The binder covers a patch of GrdX from Facklamia hominis made of a helix face, where acidic and hydrophobic side chains lie side by side, together with neighboring loops and the end of the chain. The binder is a 91-residue miniprotein that presents two helices to this surface.

Target sequence: MQIITNNPMVKEKIKSCPVEFIDGTYADVFKETKRLVVEERLVILTHPLSGSIKPNETYYKSILITTTQLQQIDMESLDLIDNALDVYEKFNKNRKTPQWTPQILEDFADIDLDLIENALSRIRFSPELRFK

Starting binder: SIEYQKEMASELIDKLIDLIKKLEKKNSERSKILYEQVRRLLKLVYKRFSKYFNFVDFFGGMDDEEFEEMFDETEKELEEYQKAVDEEDNN

Modelled complex:
């Protein structure tokens, strides 16, 4: 398993699995995840919009995916990430990400870290709890 | 619907952000205390609702009653802080 994230706290603090850090936006995390699903045939293990209230309001996103490739593109993963991108673009078209203070951004980074740590623990010990 | 619930949670969060922005402009000891209380509530709200929506997205099933309890609890606390901020503005 590996994490694709734009959250610097995840990059710094997660040592239990590989982390791909994206120096970019929430959407850039989705775009790289889609690239990995299509080009590397990796599988999404957490819903890309999981825990998000509105995509345009939260700055950080972490997605758990496999490190082992399938022989074919996982169509569920492709549908998930395509739908997530469509939702993000709809919200971003009509709304702007709030200008967060550094203190609030740190709070969001901490919340995202907590969510992905919990997901990593659940899926590592109970693979049937993978997002369906 | 989960989309409606996400919109309601987002509106609550927007109100908390507005309070934080007002409090950042103030320099009294009371406003500094309120700022930390409202910031704590904002973090708690994001954490609670993000976990709720993560569970709903992951398991497919929490009812409107659980959401309403979280929403009502948060709204009550927000109203208390809004009142305190309004009193600070009048002083």
């Amino acid at each position: 398993m590996q994490i694709i994230t734009n959250n610097p706290m995840v990059k710094e603090k997660i040592k239990s699995c590989p982390v791909e850090f994206i120096d970019g936006t929430y959407a850039d995390v989705f775009k790289e995840t889609k690239r990995l699903v299509v080009e590397e045939r990796l599988v999404i293990l957490t819903h890309p919009l999981s825990g998000s209230i509105k995509p345009n309001e939260t700055y950080y996103k972490s997605i758990l995916i496999t490190t082992t490739q399938l022989q074919q593109i996982d169509m569920e993963s492709l549908d998930l990430i395509d739908n997530a991108l469509d939702v993000y673009e709809k919200f971003n078209k009509n709304r702007k990400t709030p200008q967060w203070t550094p203190q609030i951004l740190e709070d969001f980074a901490d919340i995202d870290l907590d969510l992905i740590e919990n997901a990593l623990s659940r899926i590592r010990f109970s693979p049937e709890l993978r997002f369906k | 619907s989960i989309e409606y619930q996400k919109e309601m949670a987002s509106e609550l969060i927007d109100k908390l952000i507005d309070l934080i922005k007002k409090l950042e402009k103030k320099n009294s000891e009371r406003s500094k205390i309120l700022y930390e209380q409202v910031r704590r509530l904002l973090k708690l709200v994001y954490k609670r609702f993000s976990k709720y929506f993560n569970f709903v997205d992951f398991f497919g099933g929490m009812d409107d009653e659980e959401f309403e309890e979280m929403f009502d609890e948060t709204e009550k606390e927000l109203e208390e802080y809004q009142k305190a901020v309004d009193e600070e503005d009048n002083n």

All structures and mutation effects here are inferred from computation rather than measured. Each mutant is made from, and compared with, the best design so far, called the parent.

What happens when p.Glu7Asp and p.Lys21Leu change two residues of the binder's first helix that make no lasting contact with the target?

Prediction: The mutant ranks about level with the parent and is not kept. Neither new side chain engages the target, which probably explains the indifference.

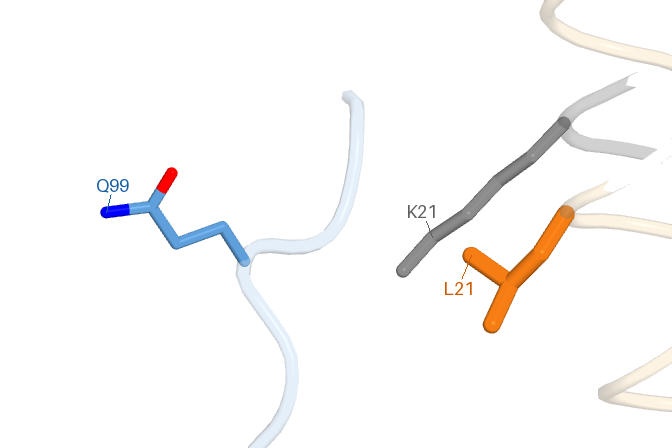
The p.Lys21Leu site, with the old side chain in gray, the new one in orange and target Gln99 in blue. These views use one predicted model apiece and draw its polar contacts as dashes; the discussion ignores those that don't recur across predictions.

On the second helix, binder Arg39 rests against target Gln103 and forms a salt bridge with Asp107, while binder Glu36 has no steady partner. How do p.Glu36Leu and p.Arg39Ile fare together?

Prediction: The pair is computed to be strongly unfavorable and is dropped. The binder can no longer be placed reliably on the target. Losing the salt bridge is a plausible cause, although neither mutation is tested alone.

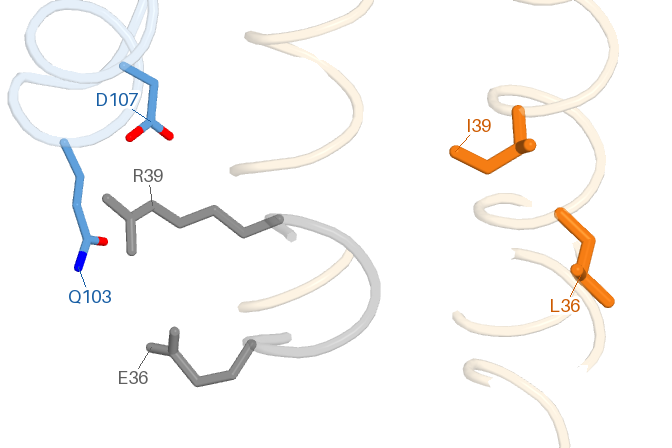
Mutations p.Arg39Ile and p.Glu36Leu, overlaid on the parent's pose, with target Gln103 and Asp107.

Binder Lys6 only grazes target Ile53. What does a hydrophobic replacement, p.Lys6Ile, do?

Prediction: The ranking hardly moves, and the parent stays. Isoleucine also just brushes Ile53, apparently burying too little surface to matter.

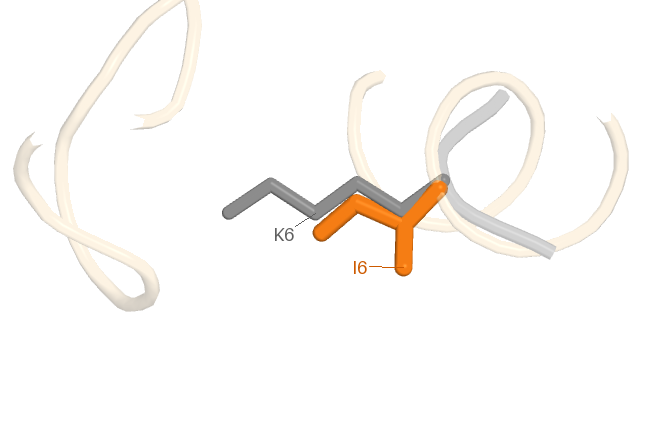
The p.Lys6Ile site, with the parent overlaid on the mutant's pose and no target residue near enough to draw.

Binder Glu24 sits at the edge of contact with target Thr101. What follows from p.Glu24Leu?

Prediction: Affinity is expected to stay about the same, so glutamate remains. Leucine settles against Thr101, while binder Lys43 loses its contact with target Ile111, and the two changes may cancel.

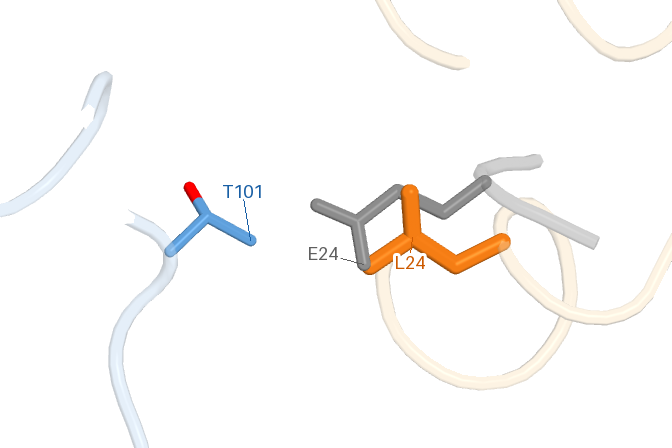
Mutation p.Glu24Leu beside target Thr101.

Binder Ile17 lies against target Trp100. How does a larger, aromatic side chain fare in p.Ile17Tyr?

Prediction: The mutation is computed to be roughly neutral and is left behind. Tyrosine reaches target Glu57 and Phe108 as well as Trp100, but the binder's second helix loses hydrogen bonds to target Ser50 and Gly51, and binder Phe53 leaves target Ile53. The local gain seems to be paid for along that loop.

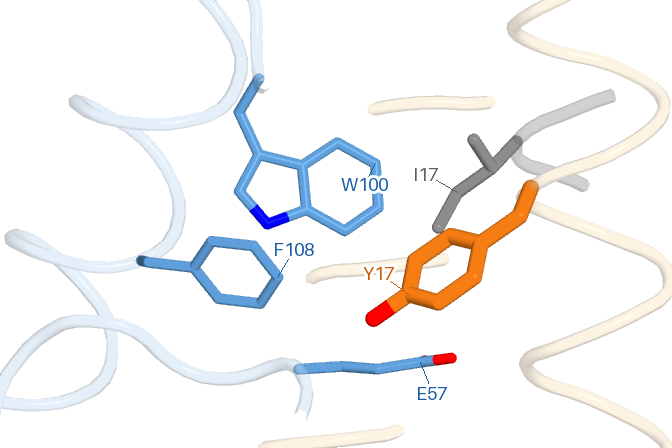
Mutation p.Ile17Tyr with target Glu57, Trp100 and Phe108.

Binder Asp14 lies near another negative charge, target Glu57. What comes of reversing its charge with p.Asp14Arg?

Prediction: This mutant ranks worse, and aspartate stays. Arginine finds no stable partner, and binder Ser10 loses its hydrogen bond to target Lys54, although binder Glu24 gains one to target Thr101. A positive charge may be unwelcome near Lys54, a reminder to consider every charged neighbor.

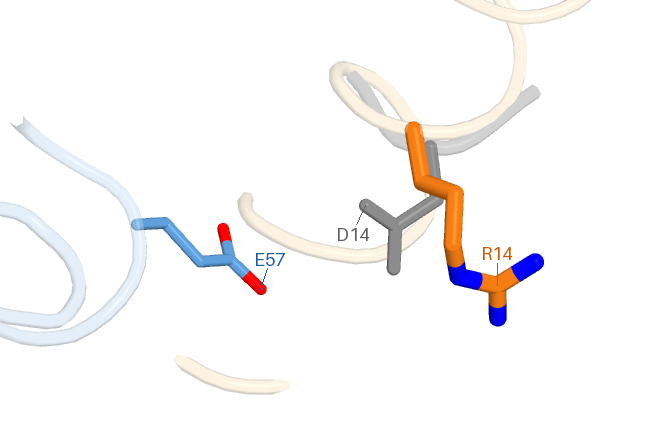
Mutation p.Asp14Arg with target Glu57.

Binder Ile13 makes a hydrophobic contact with target Ile53. Does moving its branch point, with p.Ile13Leu, matter?

Prediction: The rank is essentially unchanged, and the parent is retained. Leucine still meets Ile53, though binder Tyr46 slips off target Ile111. Either isomer appears to supply enough nonpolar surface.

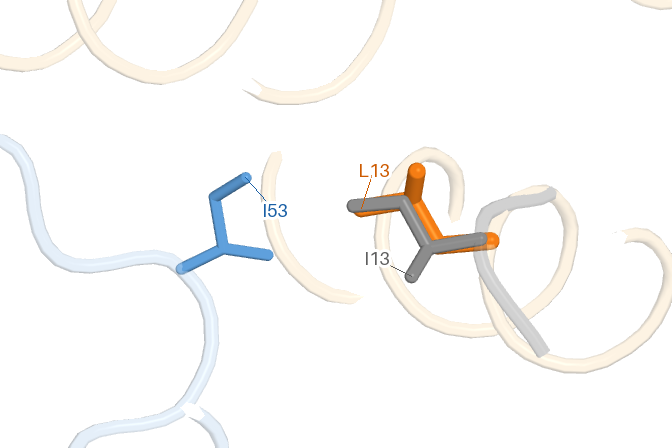
Mutation p.Ile13Leu next to target Ile53.

Binder Ser50 hydrogen-bonds to the backbone of target Gly51 and nestles against both Gly51 and Leu115, while binder Glu24 skims target Thr101. What is the effect of p.Glu24Ile with p.Ser50Leu?

Prediction: The combination is expected to reduce affinity sharply and is discarded. No dependable bound arrangement emerges. Leucine cannot make serine's hydrogen bond and may crowd the target loop, but the mutation at binder position 24 could also be responsible.

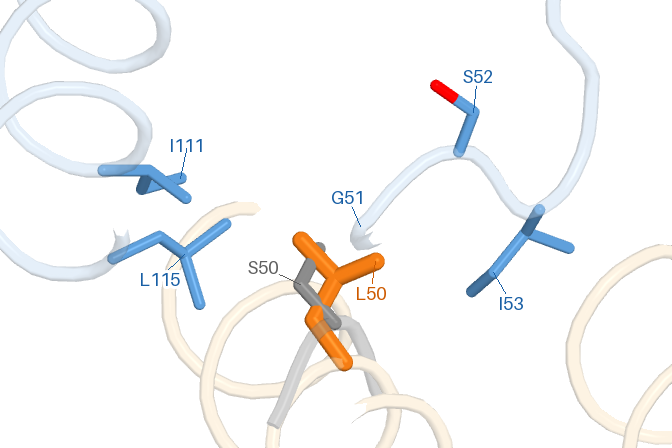
Mutation p.Ser50Leu among target Gly51, Ser52, Ile53, Ile111 and Leu115.

Binder Phe58 leans on Arg130 and Phe131 in the target's tail. What does adding a hydroxyl through p.Phe58Tyr change?

Prediction: The mutant and parent rank about equally, so phenylalanine stays. Tyrosine holds no persistent contact with the target, suggesting that these particular tail contacts contribute little.

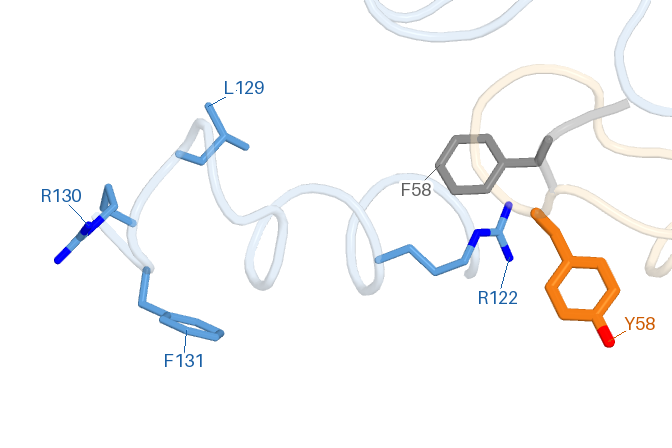
Mutation p.Phe58Tyr with target Arg122, Leu129, Arg130 and Phe131.

Binder Lys43 lies across target Asp107, Asp110 and Ile111, forming a salt bridge with Asp110. How does p.Lys43Arg, which preserves the charge, compare?

Prediction: It is computed to be favorable, and this mutant becomes the parent. Arginine touches the same residues but bridges to Asp107, while binder Ser50 loses its hydrogen bond to target Gly51. The broad guanidinium group, with more hydrogen-bond donors than lysine offers, may suit this acidic stretch better.

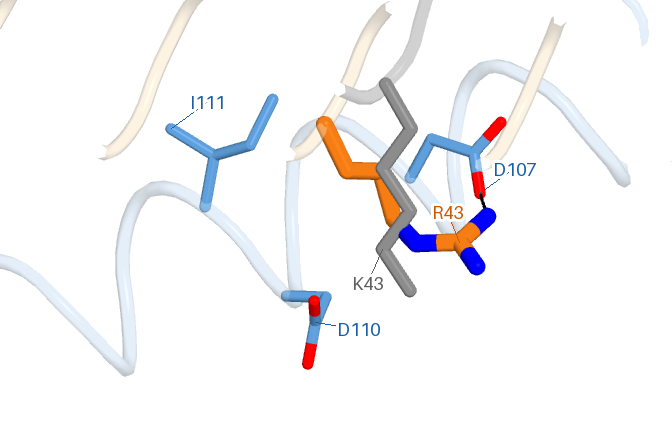
Mutation p.Lys43Arg with target Asp107, Asp110 and Ile111.

In this parent, binder Tyr46 contacts target Ile53, Thr58, Phe108 and Ile111. What happens with p.Tyr46Val?

Prediction: The mutation is expected to reduce affinity and is not adopted. Valine reaches only Ile111, and the binder's contacts with the target's tail shift. The large ring probably fills a space between the target's loop and helix that valine cannot span.

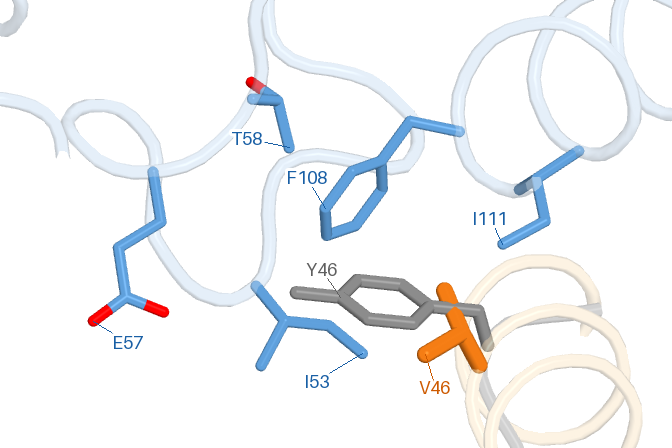
Mutation p.Tyr46Val with target Ile53, Glu57, Thr58, Phe108 and Ile111.

Binder Glu24 now lightly brushes target Thr101 and Ile104. What does p.Glu24Leu do in a parent carrying Arg43?

Prediction: This time the mutant ranks far worse and is rejected, with no trustworthy placement on the target. Glutamate's faint contacts do not explain the drop. Since the same mutation is neutral in the starting design, its computed effect seems to depend on the surrounding sequence.

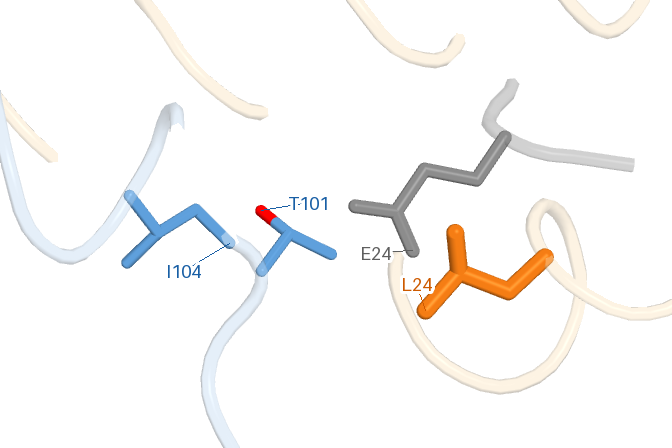
Mutation p.Glu24Leu with target Thr101 and Ile104.

What if the same glutamate, at the fringe of target Thr101 and Ile104, keeps its charge but is shortened by p.Glu24Asp?

Prediction: The change is computed to be unfavorable, and Glu24 stays. Aspartate still grazes Thr101 but no longer reaches Ile104. Its shorter reach or weaker tendency to form helices may contribute, though such faint contacts settle little.

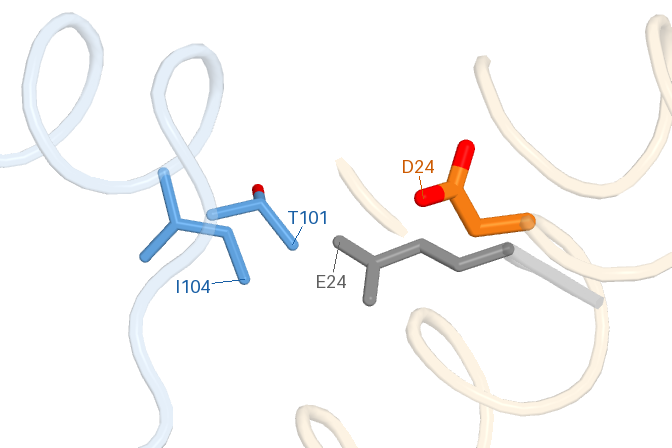
Mutation p.Glu24Asp with target Thr101 and Ile104.

Binder Arg43 pairs with target Asp107 and touches Asp110 and Ile111, while binder Phe58 rests on target Leu129, Arg130 and Phe131. How does a mutant with p.Arg43Met and p.Phe58Ile rank?

Prediction: It ranks worse, leaving the parent in place. Methionine contacts target Asp107 and Phe108 without a salt bridge, and isoleucine meets target Phe131 and Lys132. Among other rearrangements, binder Leu42 gains target Trp100 while binder Ile20 loses target Ile104. The missing positive charge is a likely cost, but the two mutations cannot be separated.

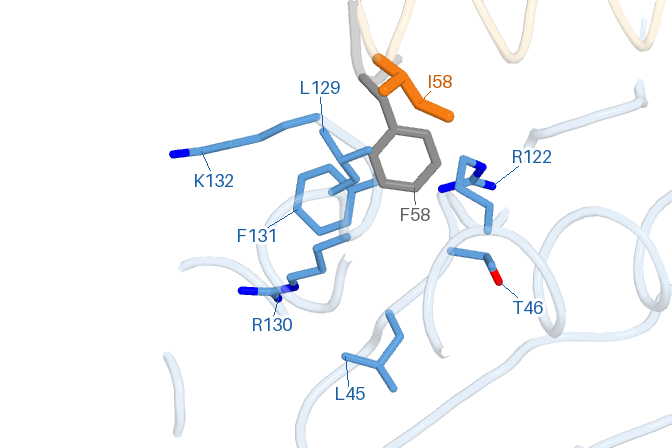
Mutation p.Phe58Ile with nearby target residues, including Leu129, Arg130, Phe131 and Lys132.

Binder Asp57 scarcely reaches target His47. What results from swapping its acid for an amide with p.Asp57Asn?

Prediction: The mutation is expected to enhance affinity and joins Arg43 in the parent. Asparagine has no steady target contact itself, yet binder Ser50 regains its hydrogen bond to target Gly51, and binder Lys51 forms a salt bridge with target Asp114. The benefit may be indirect, from carrying less negative charge toward an acidic surface.

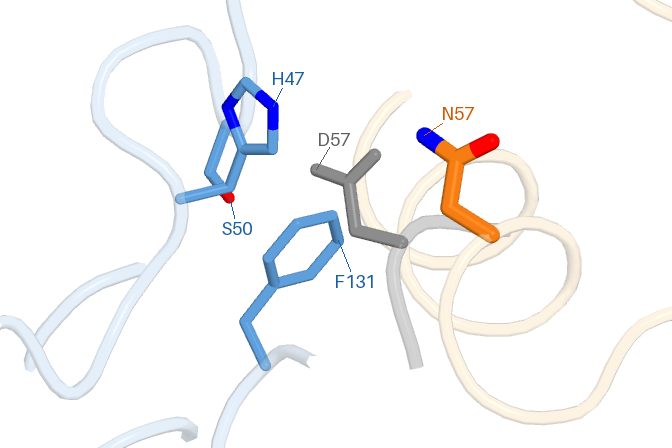
Mutation p.Asp57Asn with target His47, Ser50 and Phe131.

Binder Ile13 still sits against target Ile53. What does trimming one carbon with p.Ile13Val do?

Prediction: Valine is computed to be unfavorable and is not kept. It still touches target Ile53, as binder Ala9 and Ser50 now do, but binder Arg43 loses a salt bridge to target Asp110 and the hydrogen bond to target Gly51 disappears. Given that leucine is tolerated earlier, the smaller side chain may let the binder settle differently.

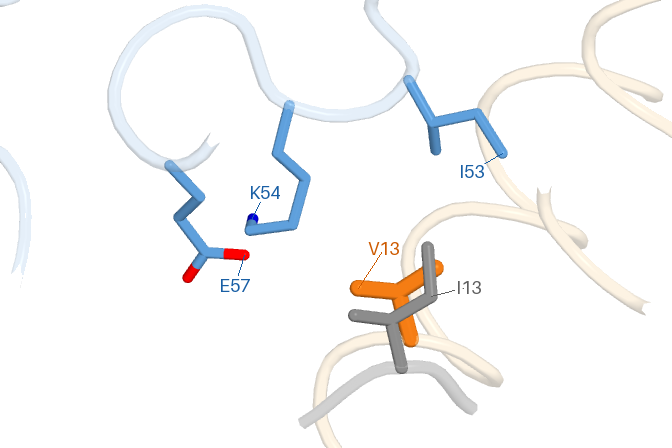
Mutation p.Ile13Val with target Ile53, Lys54 and Glu57.

Binder Ile17 contacts target Trp100, and binder Asn54 hydrogen-bonds to target Ser50. What do p.Ile17Leu and p.Asn54Gln do together?

Prediction: The mutant ranks better, and both mutations are carried forward. Leucine stays on Trp100, while glutamine trades the hydrogen bond for packing against target Ser50, Gly51 and Lys132. Binder Lys6 gains a hydrogen bond to the backbone of target Ser52, and binder Tyr46 and Asn57 add packing, though binder Ile13 leaves target Ile53. Glutamine's longer reach may help, but neither mutation can be credited alone.

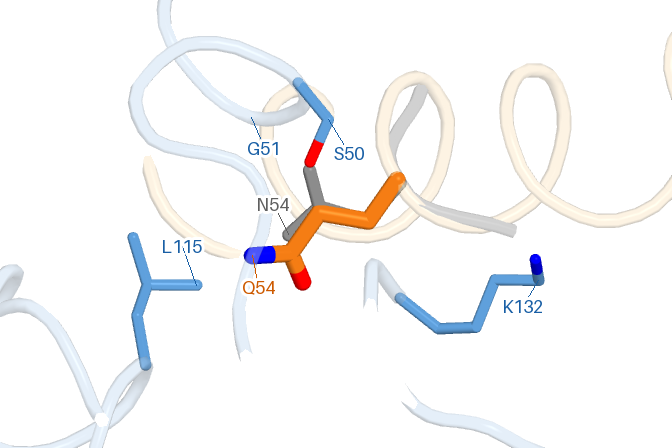
Mutation p.Asn54Gln with target Ser50, Gly51, Leu115 and Lys132.

This mutant is the best design overall, combining p.Ile17Leu, p.Lys43Arg, p.Asn54Gln and p.Asp57Asn. It ranks far better than the starting binder, and its interface is predicted with confidence.

Final binder: SIEYQKEMASELIDKLLDLIKKLEKKNSERSKILYEQVRRLLRLVYKRFSKYFQFVNFFGGMDDEEFEEMFDETEKELEEYQKAVDEEDNN

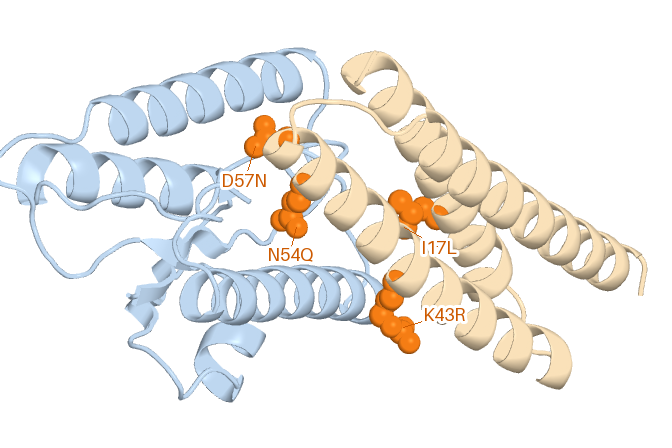
The whole final complex, with the target in pale blue, the binder in pale orange and side chains that differ from the start as orange spheres.

Against this target, the predictions favor a row of positive side chains, binder Arg39, Arg43, Lys47 and Lys51, facing target Asp107, Asp110 and Asp114, with arginine preferred to lysine at position 43. Beside them, they favor a large ring at binder position 46 to span target Ile53, Thr58, Phe108 and Ile111, and hydrophobic residues at binder positions 17 and 20 to cover target Trp100 and Ile104. Along the target loop around Gly51, the preferred design places neutral polar side chains: binder Ser50, Gln54 and Asn57.

The predictions argue against shrinking binder positions 13 or 46 to valine, putting arginine at 14, or replacing Glu24, where no substitute tried helps. They also disfavor hydrophobic replacements at binder positions 39, 43 and 50, although that evidence comes only from paired mutations.